Scientist: A tryptophan near the very end of the chain marks our site on an ArsR family transcriptional regulator from Haloferax. The binder is a nanobody.

Target sequence: MTSNMSGEPHTARSDRESLDQLFALLSHHYRRQILVLLAASNPRTVDAVTQVCLGSREGGREEERIRIGLHHVHLPKLEAEGYLEWDQTTDTIRRGQDFEAIEPALELLTAHPDALPGTWP

Starting nanobody: EVQLQASGGGLVQPGGSLRLSCAASGITFPFDSMSWYRQAPGKQREVVATIRLIGGPKYQDSVEGRFTISRDMAKNTVYLQMNSLKPEDTAVYFCNAKGSDYGIVEYWGQGTQVTVSS

The two are predicted to dock like this:
Amino acid sequence: MTSNMSGEPHTARSDRESLDQLFALLSHHYRRQILVLLAASNPRTVDAVTQVCLGSREGGREEERIRIGLHHVHLPKLEAEGYLEWDQTTDTIRRGQDFEAIEPALELLTAHPDALPGTWP
Amino acid sequence: EVQLQASGGGLVQPGGSLRLSCAASGITFPFDSMSWYRQAPGKQREVVATIRLIGGPKYQDSVEGRFTISRDMAKNTVYLQMNSLKPEDTAVYFCNAKGSDYGIVEYWGQGTQVTVSS
């Protein structure tokens, strides 16, 4: 009888929102670094991610600020979108159920970093 | 199957230059780090230079300023440009790749001979 009641909301809106959300997540360099590290090897400790985000800067207070941002902002954002899973007991991260969907984009950008106006990731 | 193919060694006079290449195959994403090691006769293998996926290159003190490590991400190839070569640089050079500090996945290439002699 009524076939339209089963219409799924997965179609055009979900696709458009998925792309917009990917660019929003990539708008912060720590989130780009997290995703590239997971693409290179899985899983990762949050300690290892913190050291990459810290770079050549001195640890101490700056390192603590990075850990706080990872725990309260960046890891939750990436986990909520399914790009990683965060085991807070071991403080490790691994690729999430939706990571495969963005992996080709990460590969493309990593292979051609000179196509971007800044430093990738 | 992951393989590392090192090449570019040879005989050169002091002050000369060589460029080593290490092509990685069987991978879908670049390694976390790739390094050149060397082993001179009667000595232990030592790291010469490392390039990381994120972060700058790192060099052994004795080669800094003379050697440059670089990476072509699209070709999965790492290079070692060796300038101002000295007899002390004579060694077999090996390419190494690591995927993670956390559960180490490590690969080695075959050695390539570098000889610096008059």

Colleague: Every structure and binding outcome here is computed, not measured. Numbering runs sequentially along each chain, without an antibody scheme. Each step makes swaps in the working design, the best nanobody so far.

Scientist: First, Ile54 to Tyr and Gly99 to His. Ile54, in CDR2, lies against target Gln33, Val36, Leu37, Val52 and Pro121; Gly99, in CDR3, grazes target Ala40. I claim this binds better. Agreed?

Colleague: No, it is predicted to bind far worse, with no reliable placement on the target. Either larger side chain could crowd the interface.

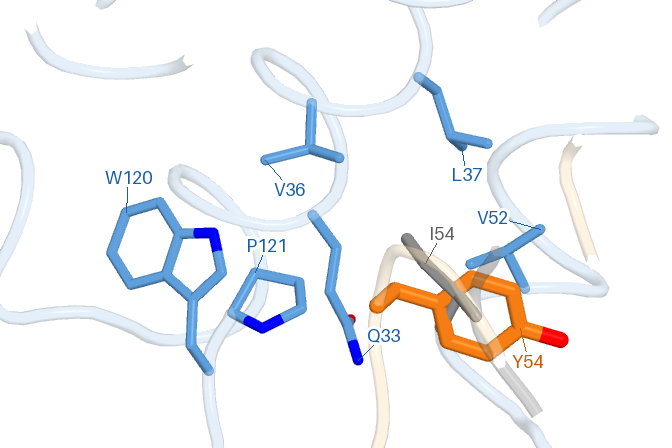
Ile54 to Tyr near target Val36, Leu37, Val52 and Trp120, with the old side chain gray, the new one orange and target residues blue. Only one of the repeated predictions is pictured each time, with dashes for its possible hydrogen bonds; the text counts only contacts that most of the models share.

Scientist: Next, Ile54 to His in that same patch, with Ser100 to Gly, where serine brushes target Ser41. Which binds more tightly, variant or working design?

Colleague: The working design, by a wide predicted margin. The variant's position is uncertain. Polar histidine may suit this greasy patch poorly, though glycine could also slacken CDR3.

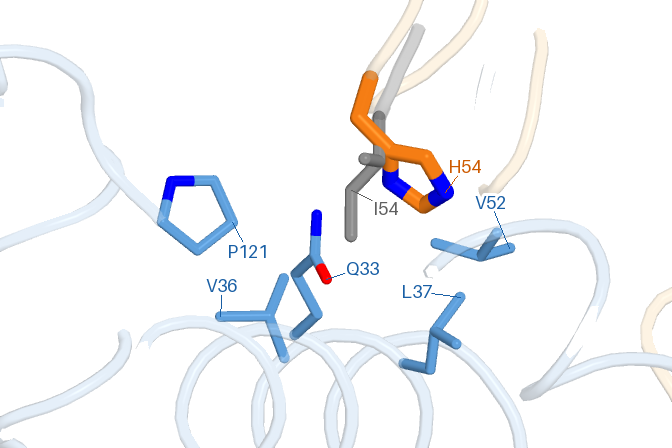
Ile54 to His near target Gln33, Val36, Leu37 and Val52.

Scientist: Does Ile54 to Val alone, in that patch, tighten or loosen the modelled complex?

Colleague: It loosens it. Valine keeps the other contacts but loses target Val36, probably because it is a carbon shorter.

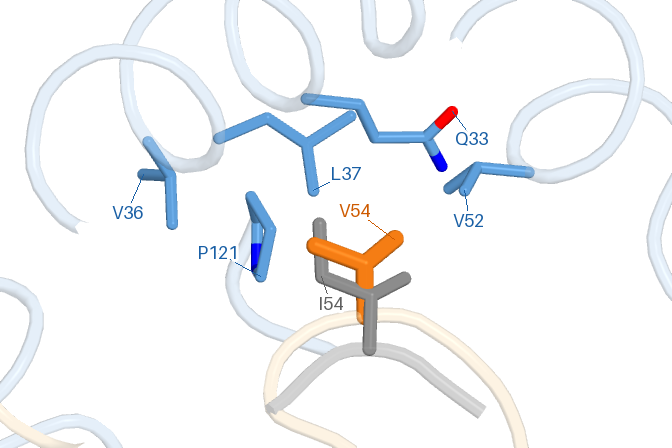
Ile54 to Val near target Val36, Leu37 and Val52.

Scientist: Now Phe29 to Trp and Tyr102 to Val. Phe29, in CDR1, nestles among target Val36, Ala39, Ala40, Leu106, Glu107 and Thr110; Tyr102, in CDR3, rests on target Pro43. Is this a better binder?

Colleague: No, a poorer one in the prediction. Tryptophan hydrogen-bonds to target Glu103 but loses Val36, while valine leaves Pro43 and just skims target Thr45. The lost nonpolar contact may outweigh the new bond.

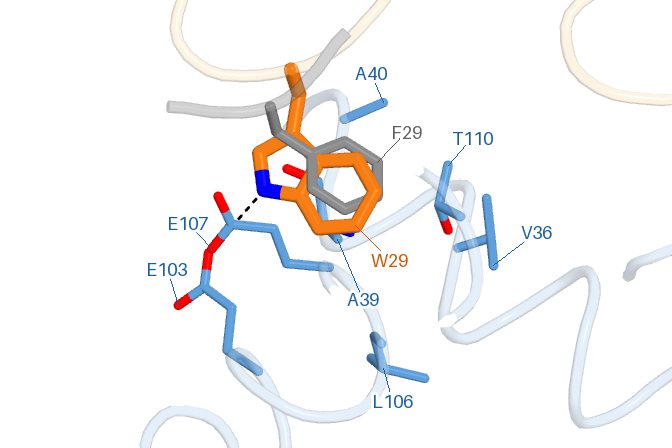
Phe29 to Trp near target Val36, Glu103 and Leu106.

Scientist: Take Ser100 to Gln and Tyr102 to Leu, beside target Ser41 and Pro43 respectively. Positive, negative or null for affinity?

Colleague: Positive, the prediction says, so both enter the working design. Gln100 makes a backbone hydrogen bond to Ser41, and leucine keeps the Pro43 contact, which apparently needs no aromatic ring. Neither swap can be credited separately.

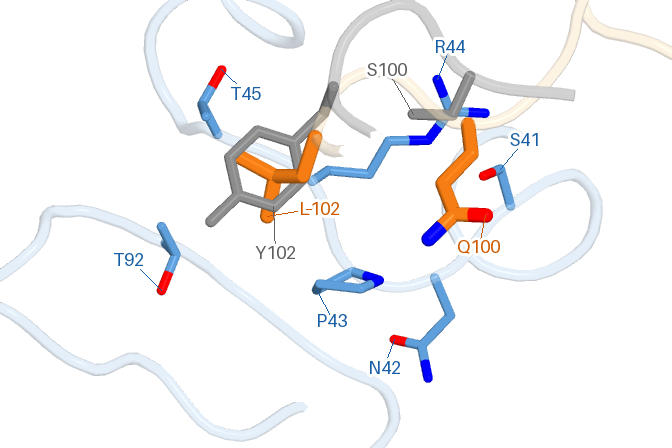
Ser100 to Gln and Tyr102 to Leu near target Ser41 and Pro43.

Scientist: Asp101 lightly touches target Ser41 and Pro43, and Leu102 sits on Pro43. With Asp101 to Ile and Leu102 to Met, does binding get worse or better?

Colleague: Far worse, computationally, with no dependable pose. Branched isoleucine may crowd the target loop, or flexible methionine may sit less snugly.

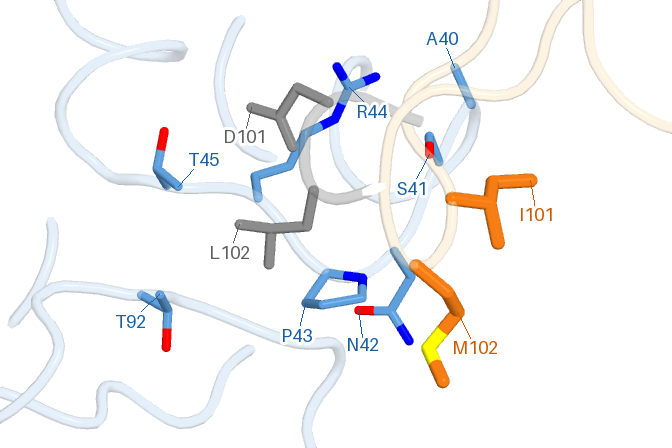
Asp101 to Ile and Leu102 to Met, overlaid on the earlier pose near target Ser41 and Pro43.

Scientist: Gly99 now skims target Ser41. Suppose I say Gly99 to Leu improves binding. Do you agree?

Colleague: Yes, it is predicted to bind better, and we keep it. Leucine only brushes target Ala40 and Ser41, but Gln100's backbone hydrogen bond moves from Ser41 to target Arg44, while Phe29 loses target Leu106. Replacing flexible glycine may settle CDR3 into a better position.

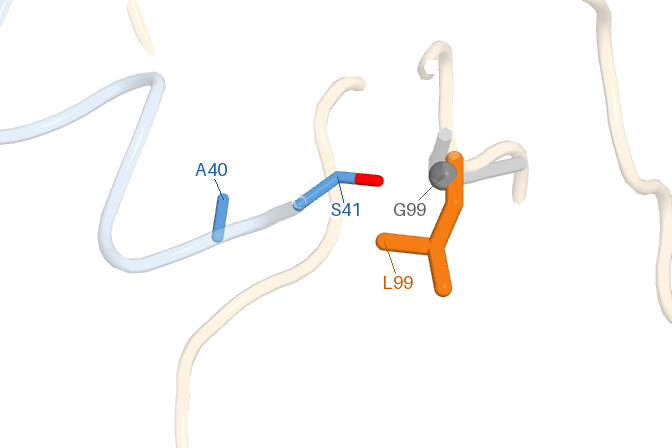
Gly99 to Leu near target Ala40 and Ser41.

Scientist: Thr28, in CDR1, just reaches target Glu107. Which holds more tightly, Thr28 to Ile or the working design?

Colleague: The working design, by far, in the model. Isoleucine makes the same faint contact, so the contacts don't explain the drop.

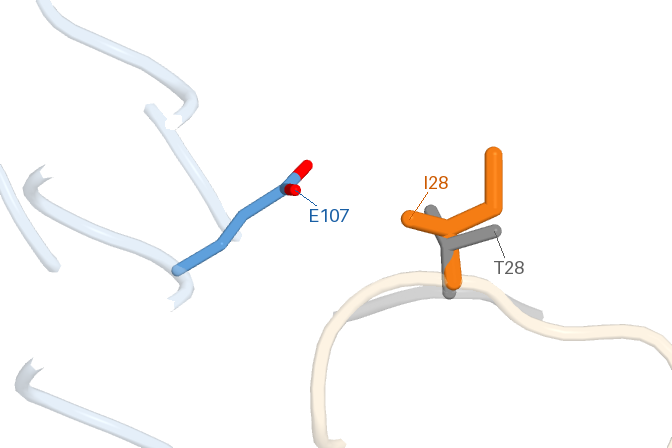
Thr28 to Ile near target Glu107.

Scientist: Pro30 leans on target Thr110. Does Pro30 to Arg tighten or loosen the predicted complex?

Colleague: It loosens it. Arginine gains a salt bridge to target Glu107, touches target Ala40 and hydrogen-bonds to it backbone to backbone; Ile54 also regains target Val36. But Phe29 loses Val36, Ala39 and Ala40. Proline's rigidity may help keep that neighbouring ring seated.

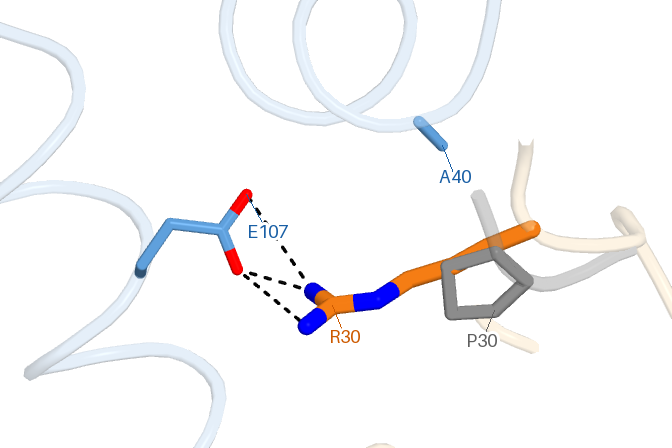
Pro30 to Arg near target Ala40 and Glu107, with the old binder overlaid on the new pose.

Scientist: Phe29 contacts target Val36, Ala39, Ala40, Glu107 and Thr110. Does Phe29 to Ser make a better binder?

Colleague: No, a much poorer one by prediction, lacking any trustworthy placement. Small, polar serine presumably leaves the space between those helices unfilled.

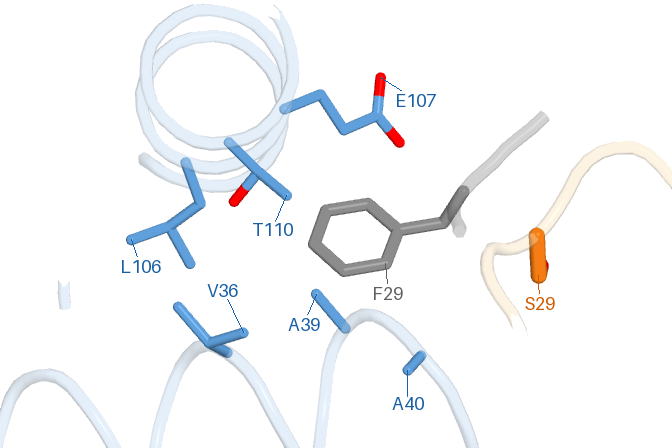
Phe29 to Ser near target Val36, Ala39, Ala40 and Thr110.

Scientist: How would you rate Phe29 to Val, in that same space, together with Leu102 to Met over target Pro43?

Colleague: Strongly negative for predicted affinity, and the model cannot place it with confidence. Valine is nonpolar but probably too short to replace the ring, though methionine may share the blame.

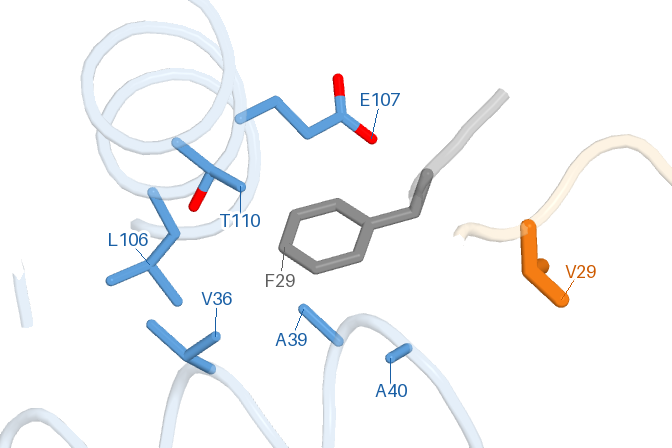
Phe29 to Val near target Val36, Ala39, Ala40 and Thr110.

Scientist: Asp101 hovers along the target loop from Ser41 to Thr45, with only slight contact. Is binding worse or better with Asp101 to Ser?

Colleague: Better, in the prediction, and it joins the working design. Serine hydrogen-bonds to the backbone of target Asn42 and Pro43. Its compact hydroxyl can donate a hydrogen bond, which charged aspartate's side chain cannot, and that plausibly lets it engage the loop.

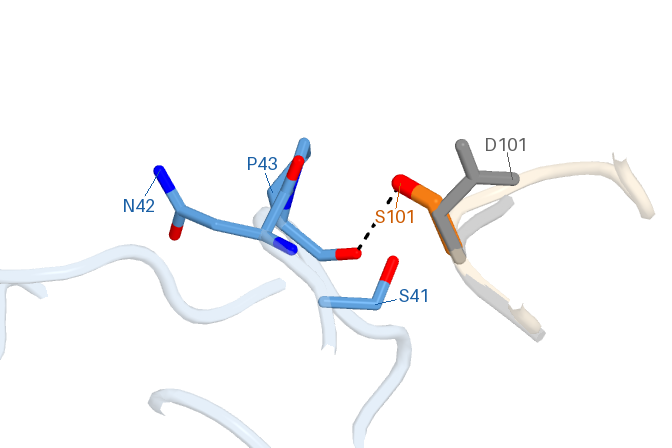
Asp101 to Ser near target Ser41, Asn42 and Pro43.

Scientist: Then Ser101 to Ala, at those hydrogen bonds, plus Leu102 to His over target Pro43. The claim is that this binds better. True?

Colleague: No, it is expected to bind far worse. Histidine still meets Pro43, but alanine only grazes target Ser41, Pro43 and Arg44. Losing the hydrogen bonds is a likely cost, although histidine's polarity could matter too.

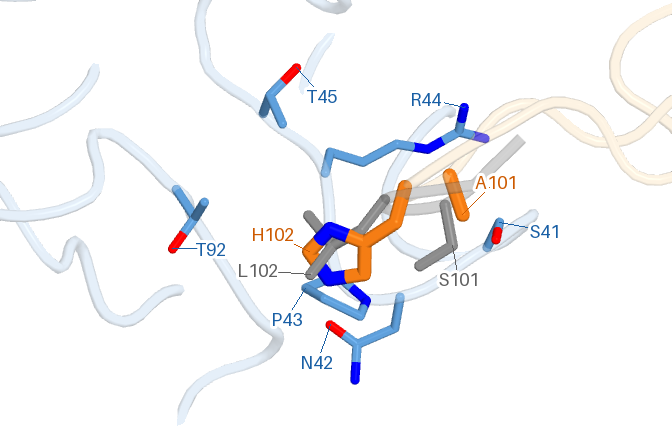
Ser101 to Ala and Leu102 to His near target Asn42, Pro43 and Arg44.

Scientist: Consider Ile54 to Val with Ser101 to Gly. Ile54 touches target Gln33, Leu37, Val52 and Pro121, and Ser101 bonds to the Asn42 and Pro43 backbone. Is the variant or the working design tighter?

Colleague: The variant, as modelled, so both swaps stay. The pose shifts: Gly101 forms a backbone-to-backbone hydrogen bond with target Thr45, and Val54 meets target Gln33, Val52 and Gly55. Thr28 settles against target Glu107, Phe29 gains target Glu103, and Pro30 trades target Thr110 for Val36, which Phe29 and the binder's Leu53 release.

Valine alone hurt earlier, so its effect may depend on context. Glycine perhaps lets the backbones approach and opens a pose that suits valine, but this step cannot separate them.

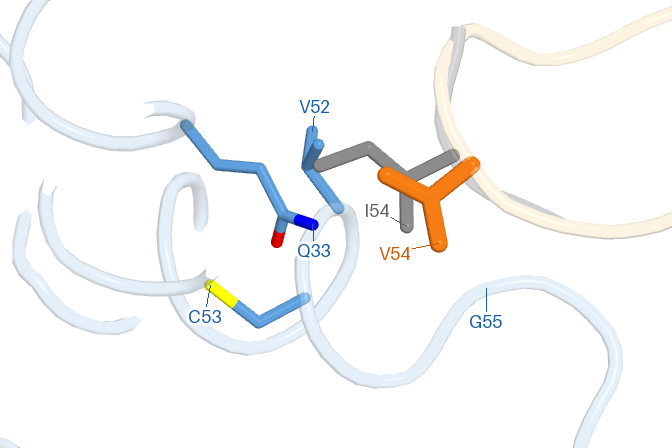
Ile54 to Val near target Gln33, Val52 and Gly55, with the old binder overlaid on the new pose.

Scientist: The binder's Gly56 brushes target Ser56, and Leu102 covers target Pro43. Do Gly56 to Pro and Leu102 to Pro tighten or loosen things?

Colleague: They loosen the modelled complex. Pro56 touches Ser56 and makes a backbone hydrogen bond with it, and Pro102 retains Pro43. Yet the binder's Arg52 loses Ser56, and Gly101 loses its bond to target Thr45. Either proline may constrain its loop awkwardly.

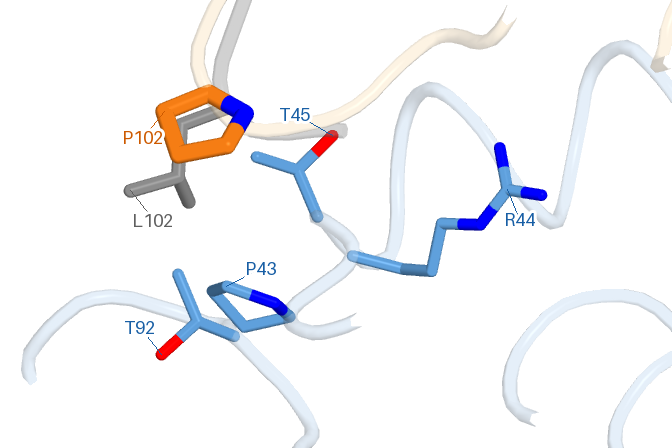
Leu102 to Pro near target Pro43, Arg44 and Thr45.

Scientist: Phe29 sits among target Ala39, Ala40, Glu103, Leu106, Glu107 and Thr110, and Gly101 bonds to target Thr45. Is Phe29 to Leu with Gly101 to Phe a better binder?

Colleague: No, it is predicted to be far poorer, with no convincing pose. Leucine may underfill the ring's space, and phenylalanine may push the paired backbones apart.

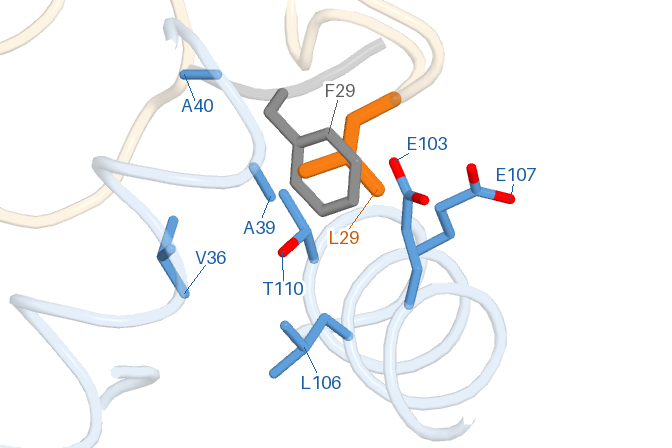
Phe29 to Leu near target Ala39, Ala40, Leu106 and Thr110.

Scientist: Rate Gly101 to Ser, at that Thr45 bond, with Ile104 to Val. Ile104, in CDR3, has no lasting target contact.

Colleague: Strongly negative in the prediction. Serine bonds to the backbone of target Pro43 instead, and Val104 makes no lasting contact either. Thr28, Phe29, Pro30 and Leu53 undo their recent changes of partner. That suggests glycine supports the shifted pose, though Val104 could act indirectly.

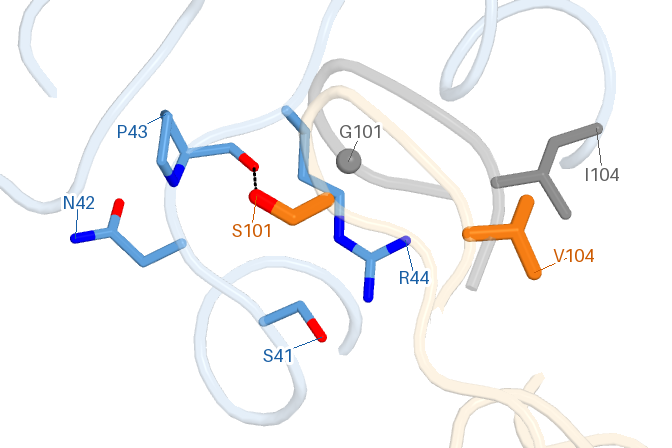
Gly101 to Ser and Ile104 to Val, with target Ser41, Asn42, Pro43 and Arg44.

Scientist: In CDR2, Arg52 lies against target Ser56, and the binder's Gly55 grazes it. Do Arg52 to His and Gly55 to Glu make binding worse or better?

Colleague: Much worse, by prediction, and the placement becomes unreliable. Histidine may lack arginine's reach, or glutamate may disturb a turn that favors glycine.

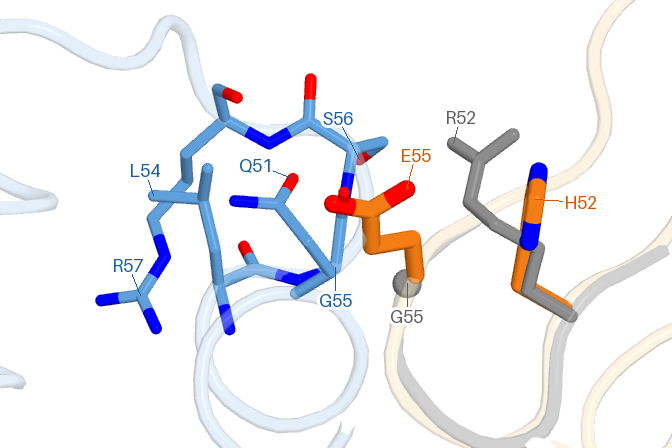
Arg52 to His and Gly55 to Glu, overlaid on the earlier pose near target Gly55, Ser56 and Arg57.

Scientist: Leu102 rests against target Pro43. I propose that Leu102 to Asn binds better. Agree or disagree?

Colleague: Disagree; it is predicted to bind worse. Asparagine keeps no stable target contact, Gly101 loses its bond to target Thr45, and Arg52 loses target Ser56. A nonpolar contact with proline's ring probably helps steady CDR3.

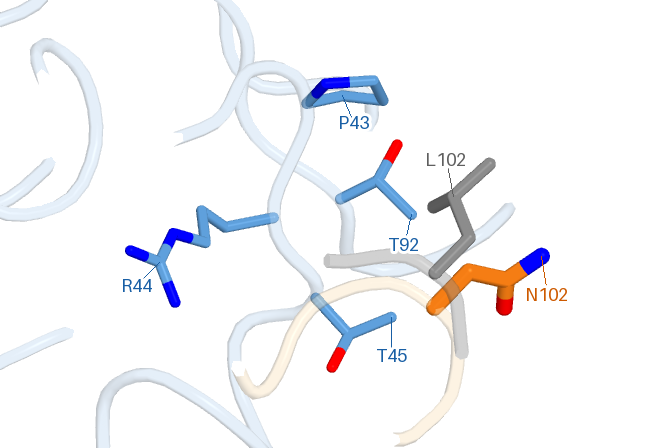
Leu102 to Asn near target Pro43, Arg44 and Thr45.

Scientist: Which design comes out best overall?

Colleague: The one carrying Ile54 to Val, Gly99 to Leu, Ser100 to Gln, Asp101 to Gly and Tyr102 to Leu. It is predicted to bind far better than the start, with a confidently modelled interface.

Final nanobody: EVQLQASGGGLVQPGGSLRLSCAASGITFPFDSMSWYRQAPGKQREVVATIRLVGGPKYQDSVEGRFTISRDMAKNTVYLQMNSLKPEDTAVYFCNAKLQGLGIVEYWGQGTQVTVSS

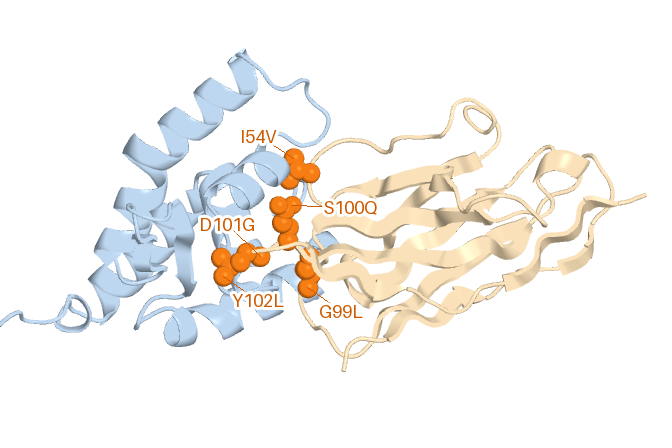
The final complex, with the target pale blue, the binder pale orange and side chains that differ from the start as orange spheres.

Scientist: So what does this target want from a binder?

Colleague: The predictions favor Phe29 filling the space between target Ala39, Ala40, Leu106 and Thr110, flanked by Thr28 and rigid Pro30. They favor aliphatic Leu53 and Val54 around target Val52, with valine succeeding only alongside Gly101. Binder Asp32 forms a salt bridge with target Arg44, Arg52 meets target Ser56, and framework Met73 touches target Trp120, though no step isolates their contributions.

Along the target loop, they favor Leu99 against Ser41, backbone hydrogen bonds from Gln100 to Arg44 and from tiny Gly101 to Thr45, and nonpolar Leu102 over Pro43.

They argue against shrinking Phe29, replacing Thr28 with isoleucine or putting asparagine at 102. Less certainly, since those swaps come paired, they disfavor rings at 54 and bulk at 101. Be wary too of a new salt bridge or hydrogen bond that comes at the expense of Phe29's packing.